# Redesigning a minibinder for an M14 peptidase

The target is a peptidase M14 domain-containing protein from Gammaproteobacteria, and the sequence used here may cover just one domain of it.

Target sequence: MIQRISRLKAALPELTELERLIDEGSQHMRIRVPAHIQHGEDHLPFYVIEMGSTRKDAPVLALVGGVHGVERIGTQVILSFLKTLIRRLRWDPAAIEQLHRIRLVIIPIVNPGGMADNSRTNPNGVDLMRNAPVEALQRTPFLVGGQRISPKLPWYRGERDKPMEPENQALTDAIHHALKDQPFCMSLDCHSGFGTKDRLWFPYAKSVDPWPGIDSAHAMTELFEYTYPHHDLYLFEPQAHSYTTSGDVWDYLYDDYRTSQPNGCYLPMTLEMGSWLWVKKNPRHLFRYHSLFNPILPHRQQRILRRHLTFFDFLMSATATMANWAPTDALTQQHHHMAALTRWYPGR

The binder is an 88-residue minibinder with four helices.

Starting sequence: MFDDDDDDDFFEDVRRFRRAFRKLVVDSEDGGDIDSIEVDKDDVKKLLKFLSKLSASFFLFLLKMYFPDFDDYDKADRIARKIARVLE

Structure prediction before any mutation:
Amino acid sequence: MIQRISRLKAALPELTELERLIDEGSQHMRIRVPAHIQHGEDHLPFYVIEMGSTRKDAPVLALVGGVHGVERIGTQVILSFLKTLIRRLRWDPAAIEQLHRIRLVIIPIVNPGGMADNSRTNPNGVDLMRNAPVEALQRTPFLVGGQRISPKLPWYRGERDKPMEPENQALTDAIHHALKDQPFCMSLDCHSGFGTKDRLWFPYAKSVDPWPGIDSAHAMTELFEYTYPHHDLYLFEPQAHSYTTSGDVWDYLYDDYRTSQPNGCYLPMTLEMGSWLWVKKNPRHLFRYHSLFNPILPHRQQRILRRHLTFFDFLMSATATMANWAPTDALTQQHHHMAALTRWYPGR
Amino acid sequence: MFDDDDDDDFFEDVRRFRRAFRKLVVDSEDGGDIDSIEVDKDDVKKLLKFLSKLSASFFLFLLKMYFPDFDDYDKADRIARKIARVLE
């Protein structure tokens, strides 16, 4: 038992840090553990942290990471933001006021078993970003788009007639609970991969056709670029410009939200941190498996963490003021829709 | 002290990927039946271990680099099923 606990702490330092942050900031948190994920003889906690307003009309921001266990930097940026927030709440009454204008939901480690194994997949070999019950509208790329042939092949969706994996069931239940009856919602899912830029994706993954919410995506993008004209580090684009997939949990959650709340506004986004940015001054690092998903050098890791804190702070303020900038009248909706088509779908 | 070979020769894994996948993709295009192509079980295990370590974007980058004309979805499905059967 003691040796197994020590190995688990070495394999999952992010969980140790999360539990330490929960202890440090508990007076500002409402904490749930809706599931325990089986990993061998261990039952790993699925933490859901809620902070800020309990008003039922408060706008919602959800921050999610660790869906792919190997993409540890995605969890680490959320933990860095959470640490900064907790410590700021000790001395800054403006931060307390800002926090209580929104409902903040934080799920830093969706796939604790996969993270302990340093694997994309969960303990059952399922890719959680291919596992939701939603089908692509066009053909998807070989293997990458999701497959139901075998859990021994990468990007395995799980069996067609089985419920979602327990990690995705816990995630979708938590997000459904947070978004219920809420007219203004955003979420950010933090990932990493190969690329020359950090990308902020919005739906769909399932379709190359324009997403119904591209007017909201355009309004948010324009607000960020207006507010931070010298912060040009992100490429905002539809996920399908990179590749299409079946089983994307955010497509599923958006479609469900749209069906149950057709007048609401929900903008799910994915941060895809590009590994080329970490290795371009030292290309030899591209050829190490860890660096495909995570920075190797400590000073580059710190720079990455600092880079994204500005965007998390922006999301807090944008969520709190979403009623002011999200397109809600027909003329504004049409304006942003047409601008979005010009920007992201030229020639349509 | 001898190192465990599993973890760190990325270049060899890229070469194995090229060789194993080329056999399934390119040789079958010369009129060969993909089900009749013999594939070493150990090579398939190493290929899948390599693929499991890649991001989606990096795998697509490798496909574009080494197999730019691979766009036959029916062949792709048959290749994936053969790889799975070899592992049984």
């Amino acid at each position: 038992m003691i040796q197994r606990i020590s190995r688990l702490k070495a394999a999952l330092p992010e969980l140790t840090e999360l539990e330490r942050l929960i202890d440090e900031g508990s007076q500002h948190m409402r904490i749930r553990v809706p599931a325990h994920i089986q990993h061998g003889e261990d039952h790993l906690p699925f933490y859901v942290i809620e902070m800020g307003s309990t008003r039922k009309d408060a706008p919602v921001l959800a921050l999610v990471g660790g869906v792919h266990g190997v993409e540890r930097i995605g969890t680490q940026v959320i933990l860095s933001f959470l640490k900064t927030l907790i410590r700021r709440l000790r001395w800054d009454p403006a931060a307390i006021e800002q926090l209580h204008r929104i409902r903040l939901v934080i799920i830093p480690i969706v796939n604790p078993g996969g993270m302990a194994d340093n694997s994309r997949t969960n303990p059952n070999g399922v890719d959680l970003m291919r596992n939701a019950p939603v089908e692509a509208l066009q053909r998807t790329p070989f293997l990458v788009g999701g497959q139901r042939i075998s859990p021994k092949l990468p990007w395995y969706r799980g069996e067609r007639d089985k419920p979602m994996e327990p990690e995705n069931q816990a995630l979708t239940d938590a997000i459904h609970h947070a978004l219920k009856d809420q007219p203004f919602c955003m979420s950010l899912d933090c990932h990493s991969g190969f690329g020359t830029k950090d990308r902020l994706w919005f739906p769909y993954a399932k379709s190359v056709d324009p997403w119904p919410g591209i007017d909201s995506a355009h309004a948010m993008t324009e607000l960020f670029e207006y507010t931070y004209p010298h912060h040009d580090l992100y490429l905002f684009e539809p996920q399908a410009h990179s590749y299409t997939t079946s089983g994307d949990v955010w497509d599923y959650l958006y479609d469900d939200y749209r069906t149950s709340q057709p007048n609401g506004c929900y903008l799910p986004m994915t941060l895809e941190m590009g590994s080329w940015l970490w290795v371009k001054k030292n290309p030899r690092h591209l050829f190490r498996y860890h660096s495909l998903f995570n920075p190797i050098l400590p000073h580059r890791q710190q720079r990455i963490l600092r880079r994204h804190l500005t965007f998390f702070d922006f999301l807090m303020s944008a969520t709190a003021t979403m009623a002011n900038w999200a397109p809600t009248d027909a003329l504004t909706q049409q304006h942003h829709h047409m601008a979005a088509l010009t920007r992201w779908y030229p020639g349509r | 002290m001898f190192d465990d070979d599993d973890d760190d020769d990325f270049f060899e894994d890229v070469r194995r990927f090229r060789r194993a996948f080329r056999k399934l993709v390119v040789d079958s295009e010369d009129g060969g039946d993909i089900d009749s192509i013999e594939v070493d079980k150990d090579d398939v295990k190493k290929l899948l271990k390599f693929l499991s370590k890649l991001s989606a974007s990096f795998f697509l980058f490798l496909l574009k680099m080494y197999f730019p004309d691979f766009d036959d979805y029916d062949k792709a499905d048959r290749i994936a099923r053969k790889i799975a059967r070899v592992l049984e």

The site on the target is built largely from loops. One long stretch runs from R139 to W155 and includes F142, V144 and L153. Further loops supply R120, F194 and Y243, and a partly helical segment presents F287, Y289, L292 and F293.

All the structures and binding effects described here are computed, not measured. Each variant applies several edits to the template, meaning the best design so far, which at first is the starting sequence.

## 1. L51A/D72P/K75L/A76T

With L51A/D72P/K75L/A76T included, the binder is predicted to outbind the template. Binder D72 and K75 have no stable contacts, whereas P72 rests on target P141 and forms a backbone-to-backbone hydrogen bond with F142, and L75 lies against the F142 ring.

Binder positions 59, 70 and 76 give up their own packing on F142, and A51 only grazes target P154. A better-seated binder loop plausibly outweighs these losses. All four edits carry forward.

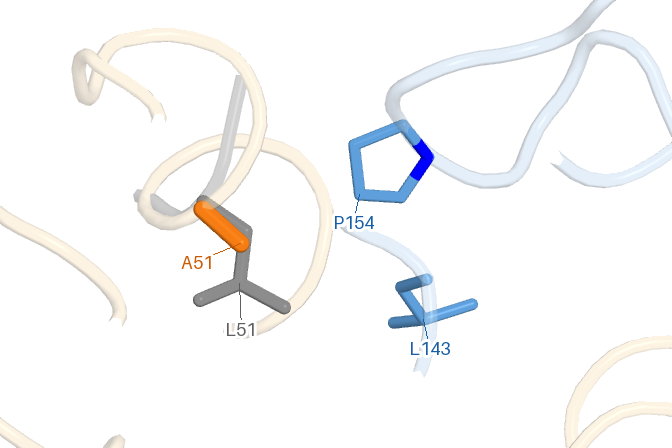
L51A beside target L143 and P154, with the old side chain gray, the new one orange and target residues blue. Only one of the repeated predictions is pictured each time, with dashes for its possible hydrogen bonds; the text follows the consensus of the predictions, so the two can differ.

## 2. F58L/F61W/Y73R/L87R

F58L/F61W/Y73R/L87R probably impairs binding severely. Binder positions 58, 61 and 73 keep their partners, so the contacts explain little. Charge may matter: R73 sits against target R139, and R87 replaces leucine's packing on target K152 with a glancing contact between like charges. The template stays.

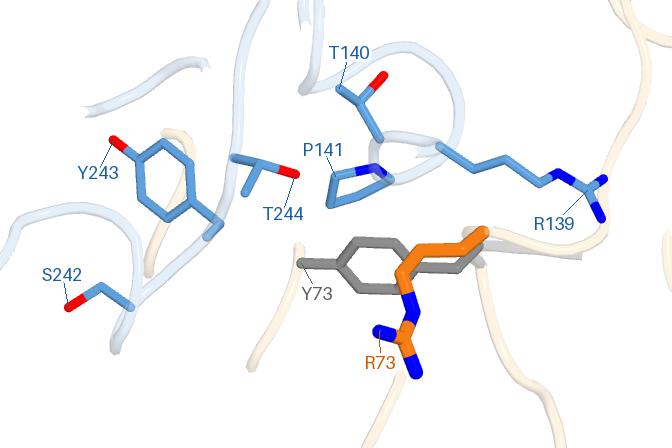
Y73R among target R139, T140, P141 and Y243.

## 3. M1G/F2M/L54I/F58M

Carrying M1G/F2M/L54I/F58M, the binder improves on the template in modelled binding. Binder I54 keeps the backbone hydrogen bond to target R120 and adds packing on L292, which position 58 releases while staying on F194. The branched isoleucine and flexible methionine may share this hydrophobic patch more comfortably.

At the binder's N-terminus, position 2 loses target R284 and position 1 remains unengaged. This variant becomes the template.

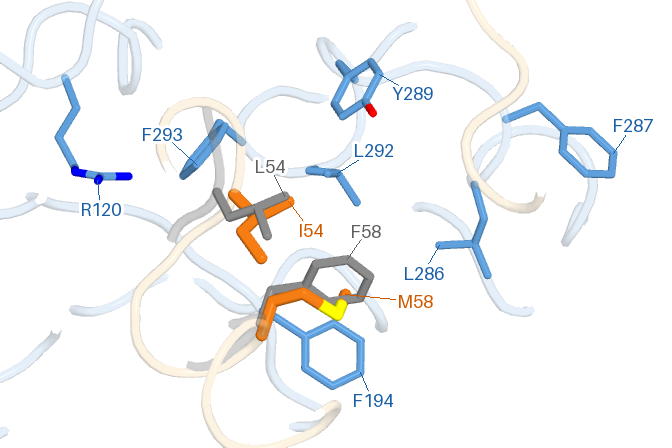
L54I and F58M with target R120, F194, L292 and F293.

## 4. F11K/K53M/F61L/D77S

Against the template, the F11K/K53M/F61L/D77S variant loses on predicted affinity. Binder K11 drops the phenylalanine's contact with target F287, while M53 and L61 stay on Y289 and F194, and position 77 still skims I149.

Elsewhere, binder A51 and A56 lose some packing, and S57 loses a hydrogen bond. The changes are too scattered to blame on one edit, and none of the four is kept.

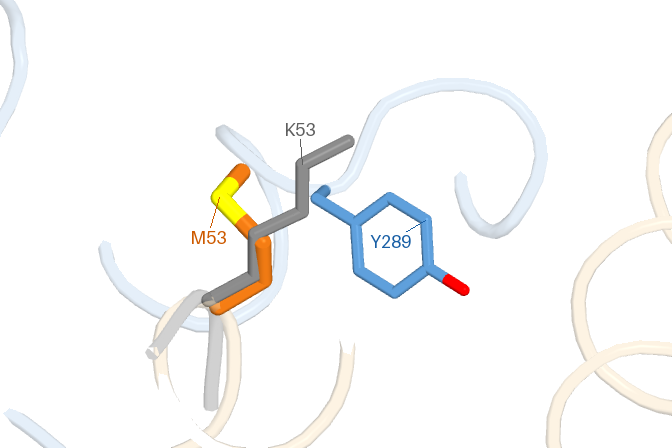
K53M next to target Y289.

## 5. D9E/S52Q/I54M/A80F

D9E/S52Q/I54M/A80F on the binder sends computed binding sharply down. Binder M54 lacks the isoleucine's packing on target L292, and F10 loses that residue too. E9 stays out of contact.

Binder Q52 gains target P154, and F80 presses on F142, L143 and I149, but nearby binder A84 comes off L153. The added bulk may unsettle the surrounding fit, so the new contacts could come at a price.

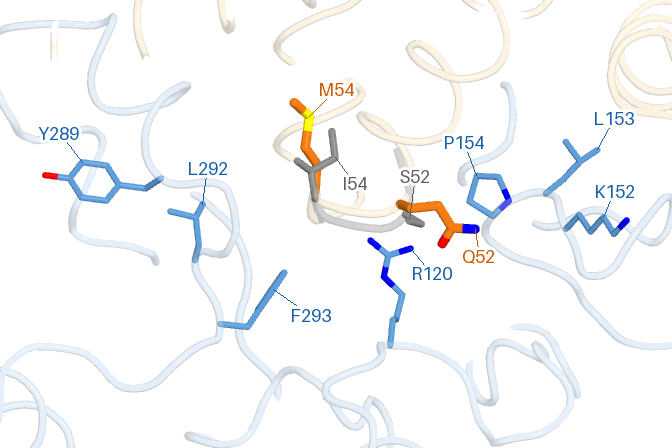
I54M and S52Q with target R120, P154 and L292.

## 6. D5L/D6S/D27A/I83L

The predicted outcome for D5L/D6S/D27A/I83L, compared with the template, is a wash. Binder L5 picks up target Y289, positions 6 and 27 have no lasting partners, and L83 brushes L153 as isoleucine does. These positions appear peripheral in this pose, and the template is unchanged.

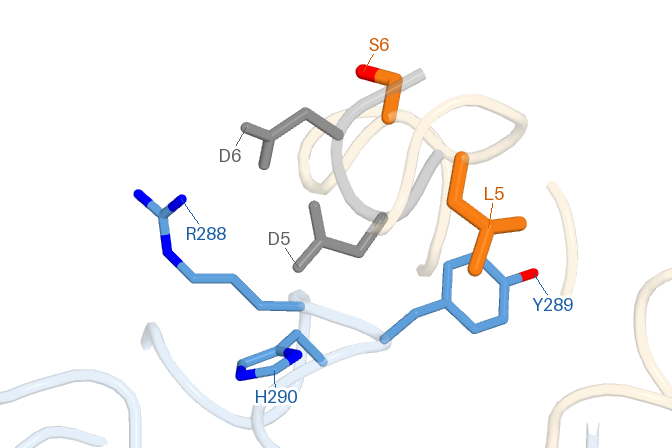
D5L and D6S near target R288, Y289 and H290.

## 7. D4E/D6E/D74S/A80E

With D4E/D6E/D74S/A80E in place, the binder is expected to track the template closely. Binder E80 lays its side chain along target F142, L143 and I149 and hydrogen-bonds to the L143 backbone, showing how a charged residue can find a place on a greasy surface.

Meanwhile, binder S74 forfeits a salt bridge to target R139, A84 leaves L153, and E4 and E6 make little or no contact. Gains and losses may cancel, and the edits are not kept.

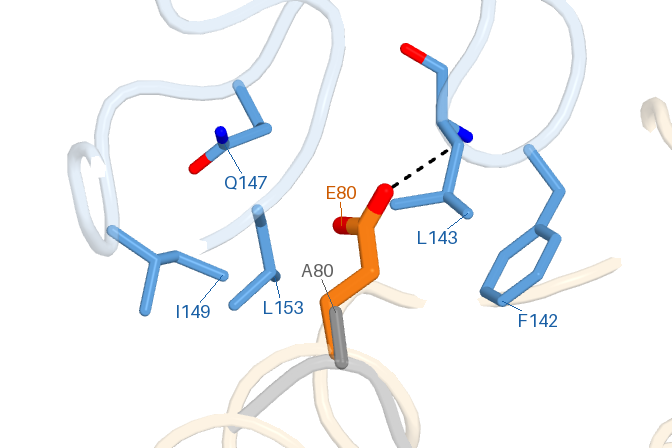
A80E beside target F142, L143 and I149.

## 8. D5L/S52D/S55A/M58F

D5L/S52D/S55A/M58F likely weakens binding a great deal. Binder D52 gains a salt bridge with target R120, and A55 trades a hydrogen bond to the F194 backbone for packing on G193. Binder L5 and F58 add Y289 and L292.

L5 has already appeared in a tie and F58 in earlier templates, so suspicion falls on 52 and 55. Burying an aspartate can cost more than its salt bridge returns, but the contacts do not settle the cause.

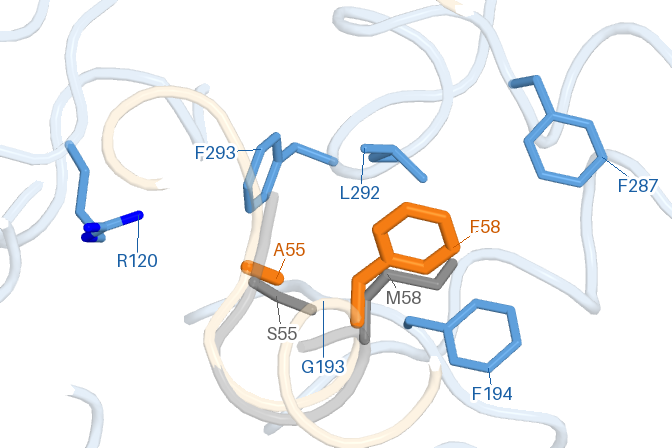
S55A and M58F with target G193, F194, L292 and F293.

## 9. M2W/S52Y/S55W/Y73W

Bearing M2W/S52Y/S55W/Y73W, the binder falls far below the template in predicted binding. It cannot be placed reliably on the target, so its contacts are unknown.

In the template, binder S52 and S55 sit close against target R120 and F194, and Y73 already covers R139 through P141. Larger rings may simply not fit.

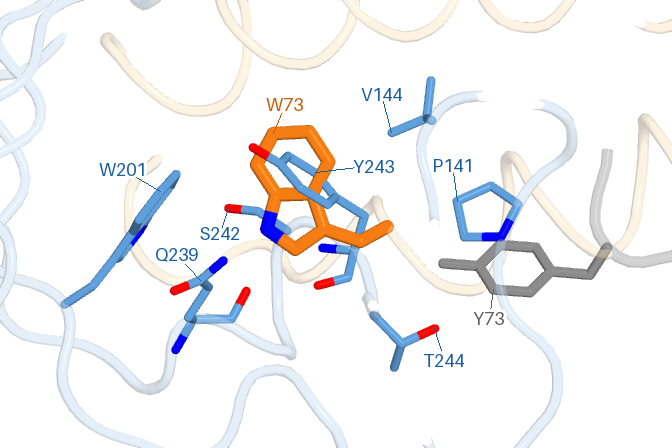
Y73W, with the variant overlaid on the template's pose, near target P141, W201 and Y243.

## 10. F11M/V25A/F59M/L60I

Set against the template, F11M/V25A/F59M/L60I loses heavily on computed affinity. Binder M11 and M59 retain the phenylalanines' partners, but A25 no longer reaches target F142, and I60 loses Y243.

Binder A56 also slips off target V144. One reading is that helix 3 depends on precise side-chain shapes here, and that staying hydrophobic is not enough.

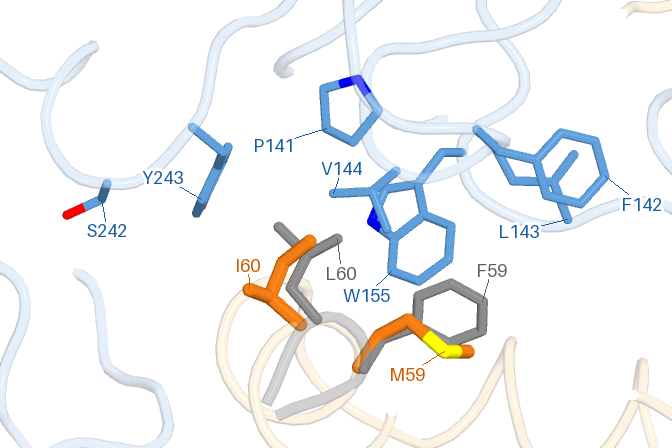
L60I and F59M against target P141, V144, W155 and Y243.

## 11. D4T/D5R/D8R/A80S

D4T/D5R/D8R/A80S on the binder brings predicted binding down from the template's level. Binder S80 puts a hydroxyl beside hydrophobic target F142 and I149, and A84 loses L153.

None of the new N-terminal residues holds a contact. Swapping acids for arginines could still weaken long-range attraction to target R284 and R288. The template stands.

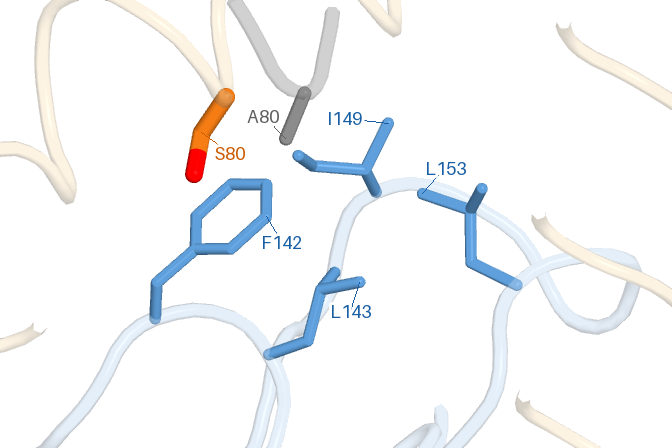
A80S near target F142, L143, I149 and L153.

## 12. F11E/R16A/S55P/A84L

Relative to the template, the modelled result of F11E/R16A/S55P/A84L is a gain. Binder P55 gives up serine's hydrogen bond and nestles against target G193, F194 and F293. Proline also restricts the backbone, which may steady the turn into helix 3. Binder L84 keeps target L153 and extends to S150.

Binder E11 only grazes target F287, so a ring there seems dispensable, and position 16 remains out of contact. Binder D7 gains hydrogen bonds to the backbone of Y289 and H290. No single edit can claim the credit, and all four enter the template.

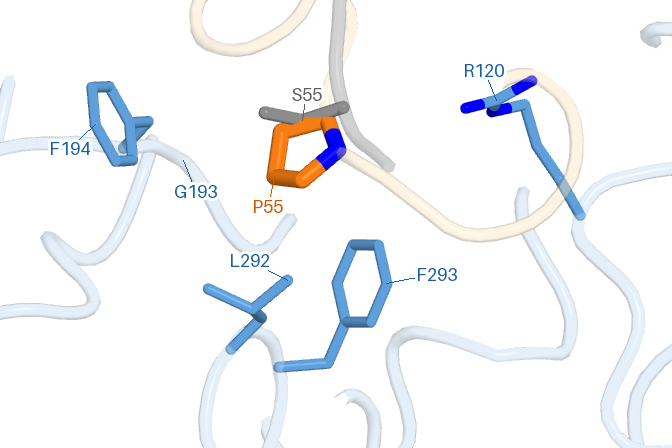
S55P beside target G193, F194 and F293.

## 13. E11A/S57F/L60F/D71N

Once E11A/S57F/L60F/D71N is included, the binder is predicted to underperform the template by a wide margin. Binder F57 reaches target F194, R199, W201 and S242, and F60 keeps the leucine's partners.

However, binder N71 loses the salt bridge to target R139, A11 leaves F287, F21 leaves F142, and D7 loses its backbone partners. Two new rings on helix 3 may shift the binder at the expense of distant contacts.

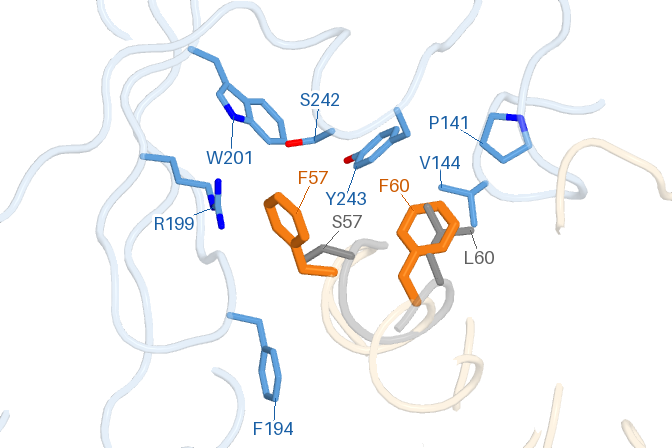
L60F and S57F with target P141, F194, W201 and Y243.

## 14. F21I/K53I/A56F/Y73H

F21I/K53I/A56F/Y73H is expected to impair binding greatly. Binder I21 falls short of target F142, and F56 loses W155 despite being larger than alanine, which suggests that the ring cannot settle in the same spot.

Binder H73 exchanges tyrosine's hydrogen bond to the target T244 backbone for one to the R139 backbone. Binder I53 adds target F293, apparently without making up the difference.

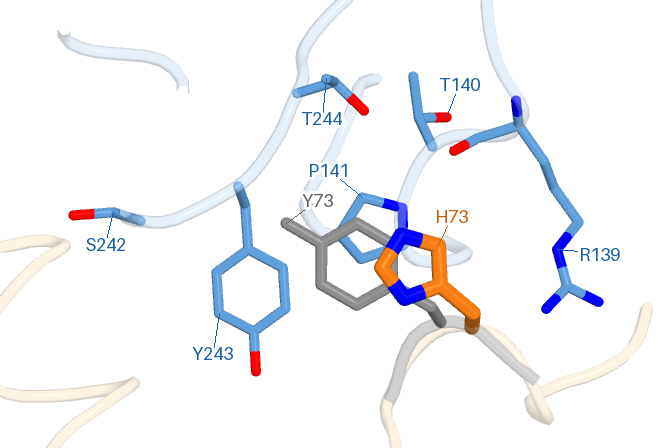
Y73H among target R139, T140, P141 and T244.

## 15. D7M/F10W/A56R/L84F

Carrying D7M/F10W/A56R/L84F, the binder is much weaker than the template in modelled binding. Binder R56 forms salt bridges with the target's E71 and E272 and hydrogen bonds with its H68 and Y243. It also approaches the positive target R130, and that repulsion, together with the cost of burying a charge, may cancel the benefit.

The other edits have costs too: binder M7 loses the aspartate's hydrogen bonds, W10 loses target R288 and L292, and F84 swaps L153 for I149.

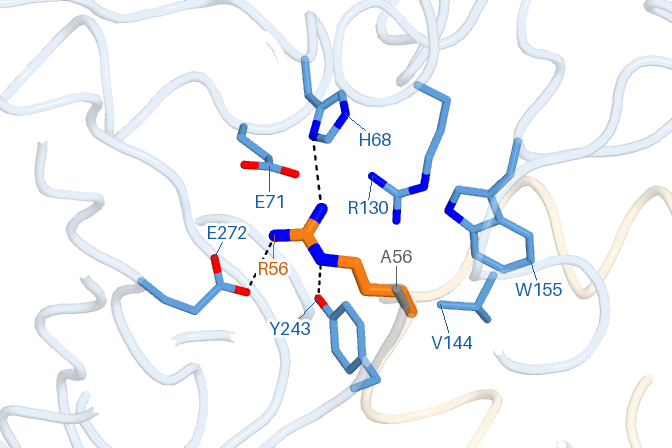
A56R with target H68, E71, R130, Y243 and E272.

## 16. D7H/P55V/A56I/L60E

Against the template, the D7H/P55V/A56I/L60E variant loses badly on predicted affinity. No dependable bound arrangement emerges, leaving only the old contacts as a guide. Binder E60 would bring a charge to target P141, V144 and Y243, while V55 and I56 would remove the proline's constraint and add branched bulk at a close-fitting turn.

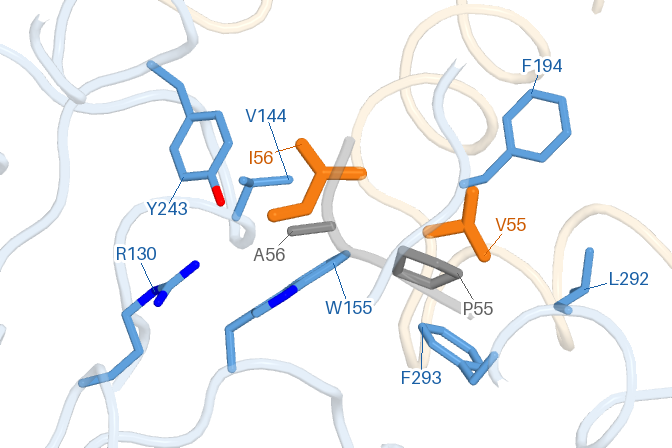
A56I and P55V near target V144, W155, F194 and Y243.

## The final design and what the target wants

The best design is variant 12, predicted to bind far better than the start. It combines L51A/D72P/K75L/A76T, M1G/F2M/L54I/F58M and F11E/R16A/S55P/A84L.

Final sequence: GMDDDDDDDFEEDVRAFRRAFRKLVVDSEDGGDIDSIEVDKDDVKKLLKFASKIPASMFLFLLKMYFPDFDPYDLTDRIARKILRVLE

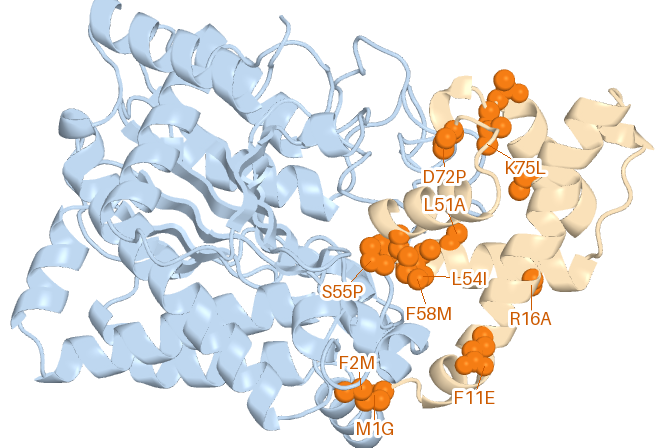
The final complex, with the target pale blue, the binder pale orange and side chains that differ from the start as orange spheres.

The predictions favor a compact hydrophobic turn leading into helix 3. Binder I54, P55, M58 and F61 cover the target patch of F194, L292 and F293, while a small A56, aromatic F59 and aliphatic L60 meet the patch of V144, W155 and Y243.

They also favor a binder loop matched to target R139 through F142, with acids at 71 and 74, proline at 72, tyrosine at 73 and leucine at 75. On the flanks, binder F21 supplies a ring for target F142, and I83 and L84 offer aliphatic surface to L153. Binder F10 packs around target Y289, whose backbone hydrogen-bonds to binder D7.

The predictions argue against enlarging binder positions 52, 56 and 57, or replacing L60 or Y73, since every variant that does so fares far worse. Because the edits come in groups, these are patterns rather than isolated effects. Across them, extra rings and salt bridges seldom appear to pay when they disturb the fit already in place.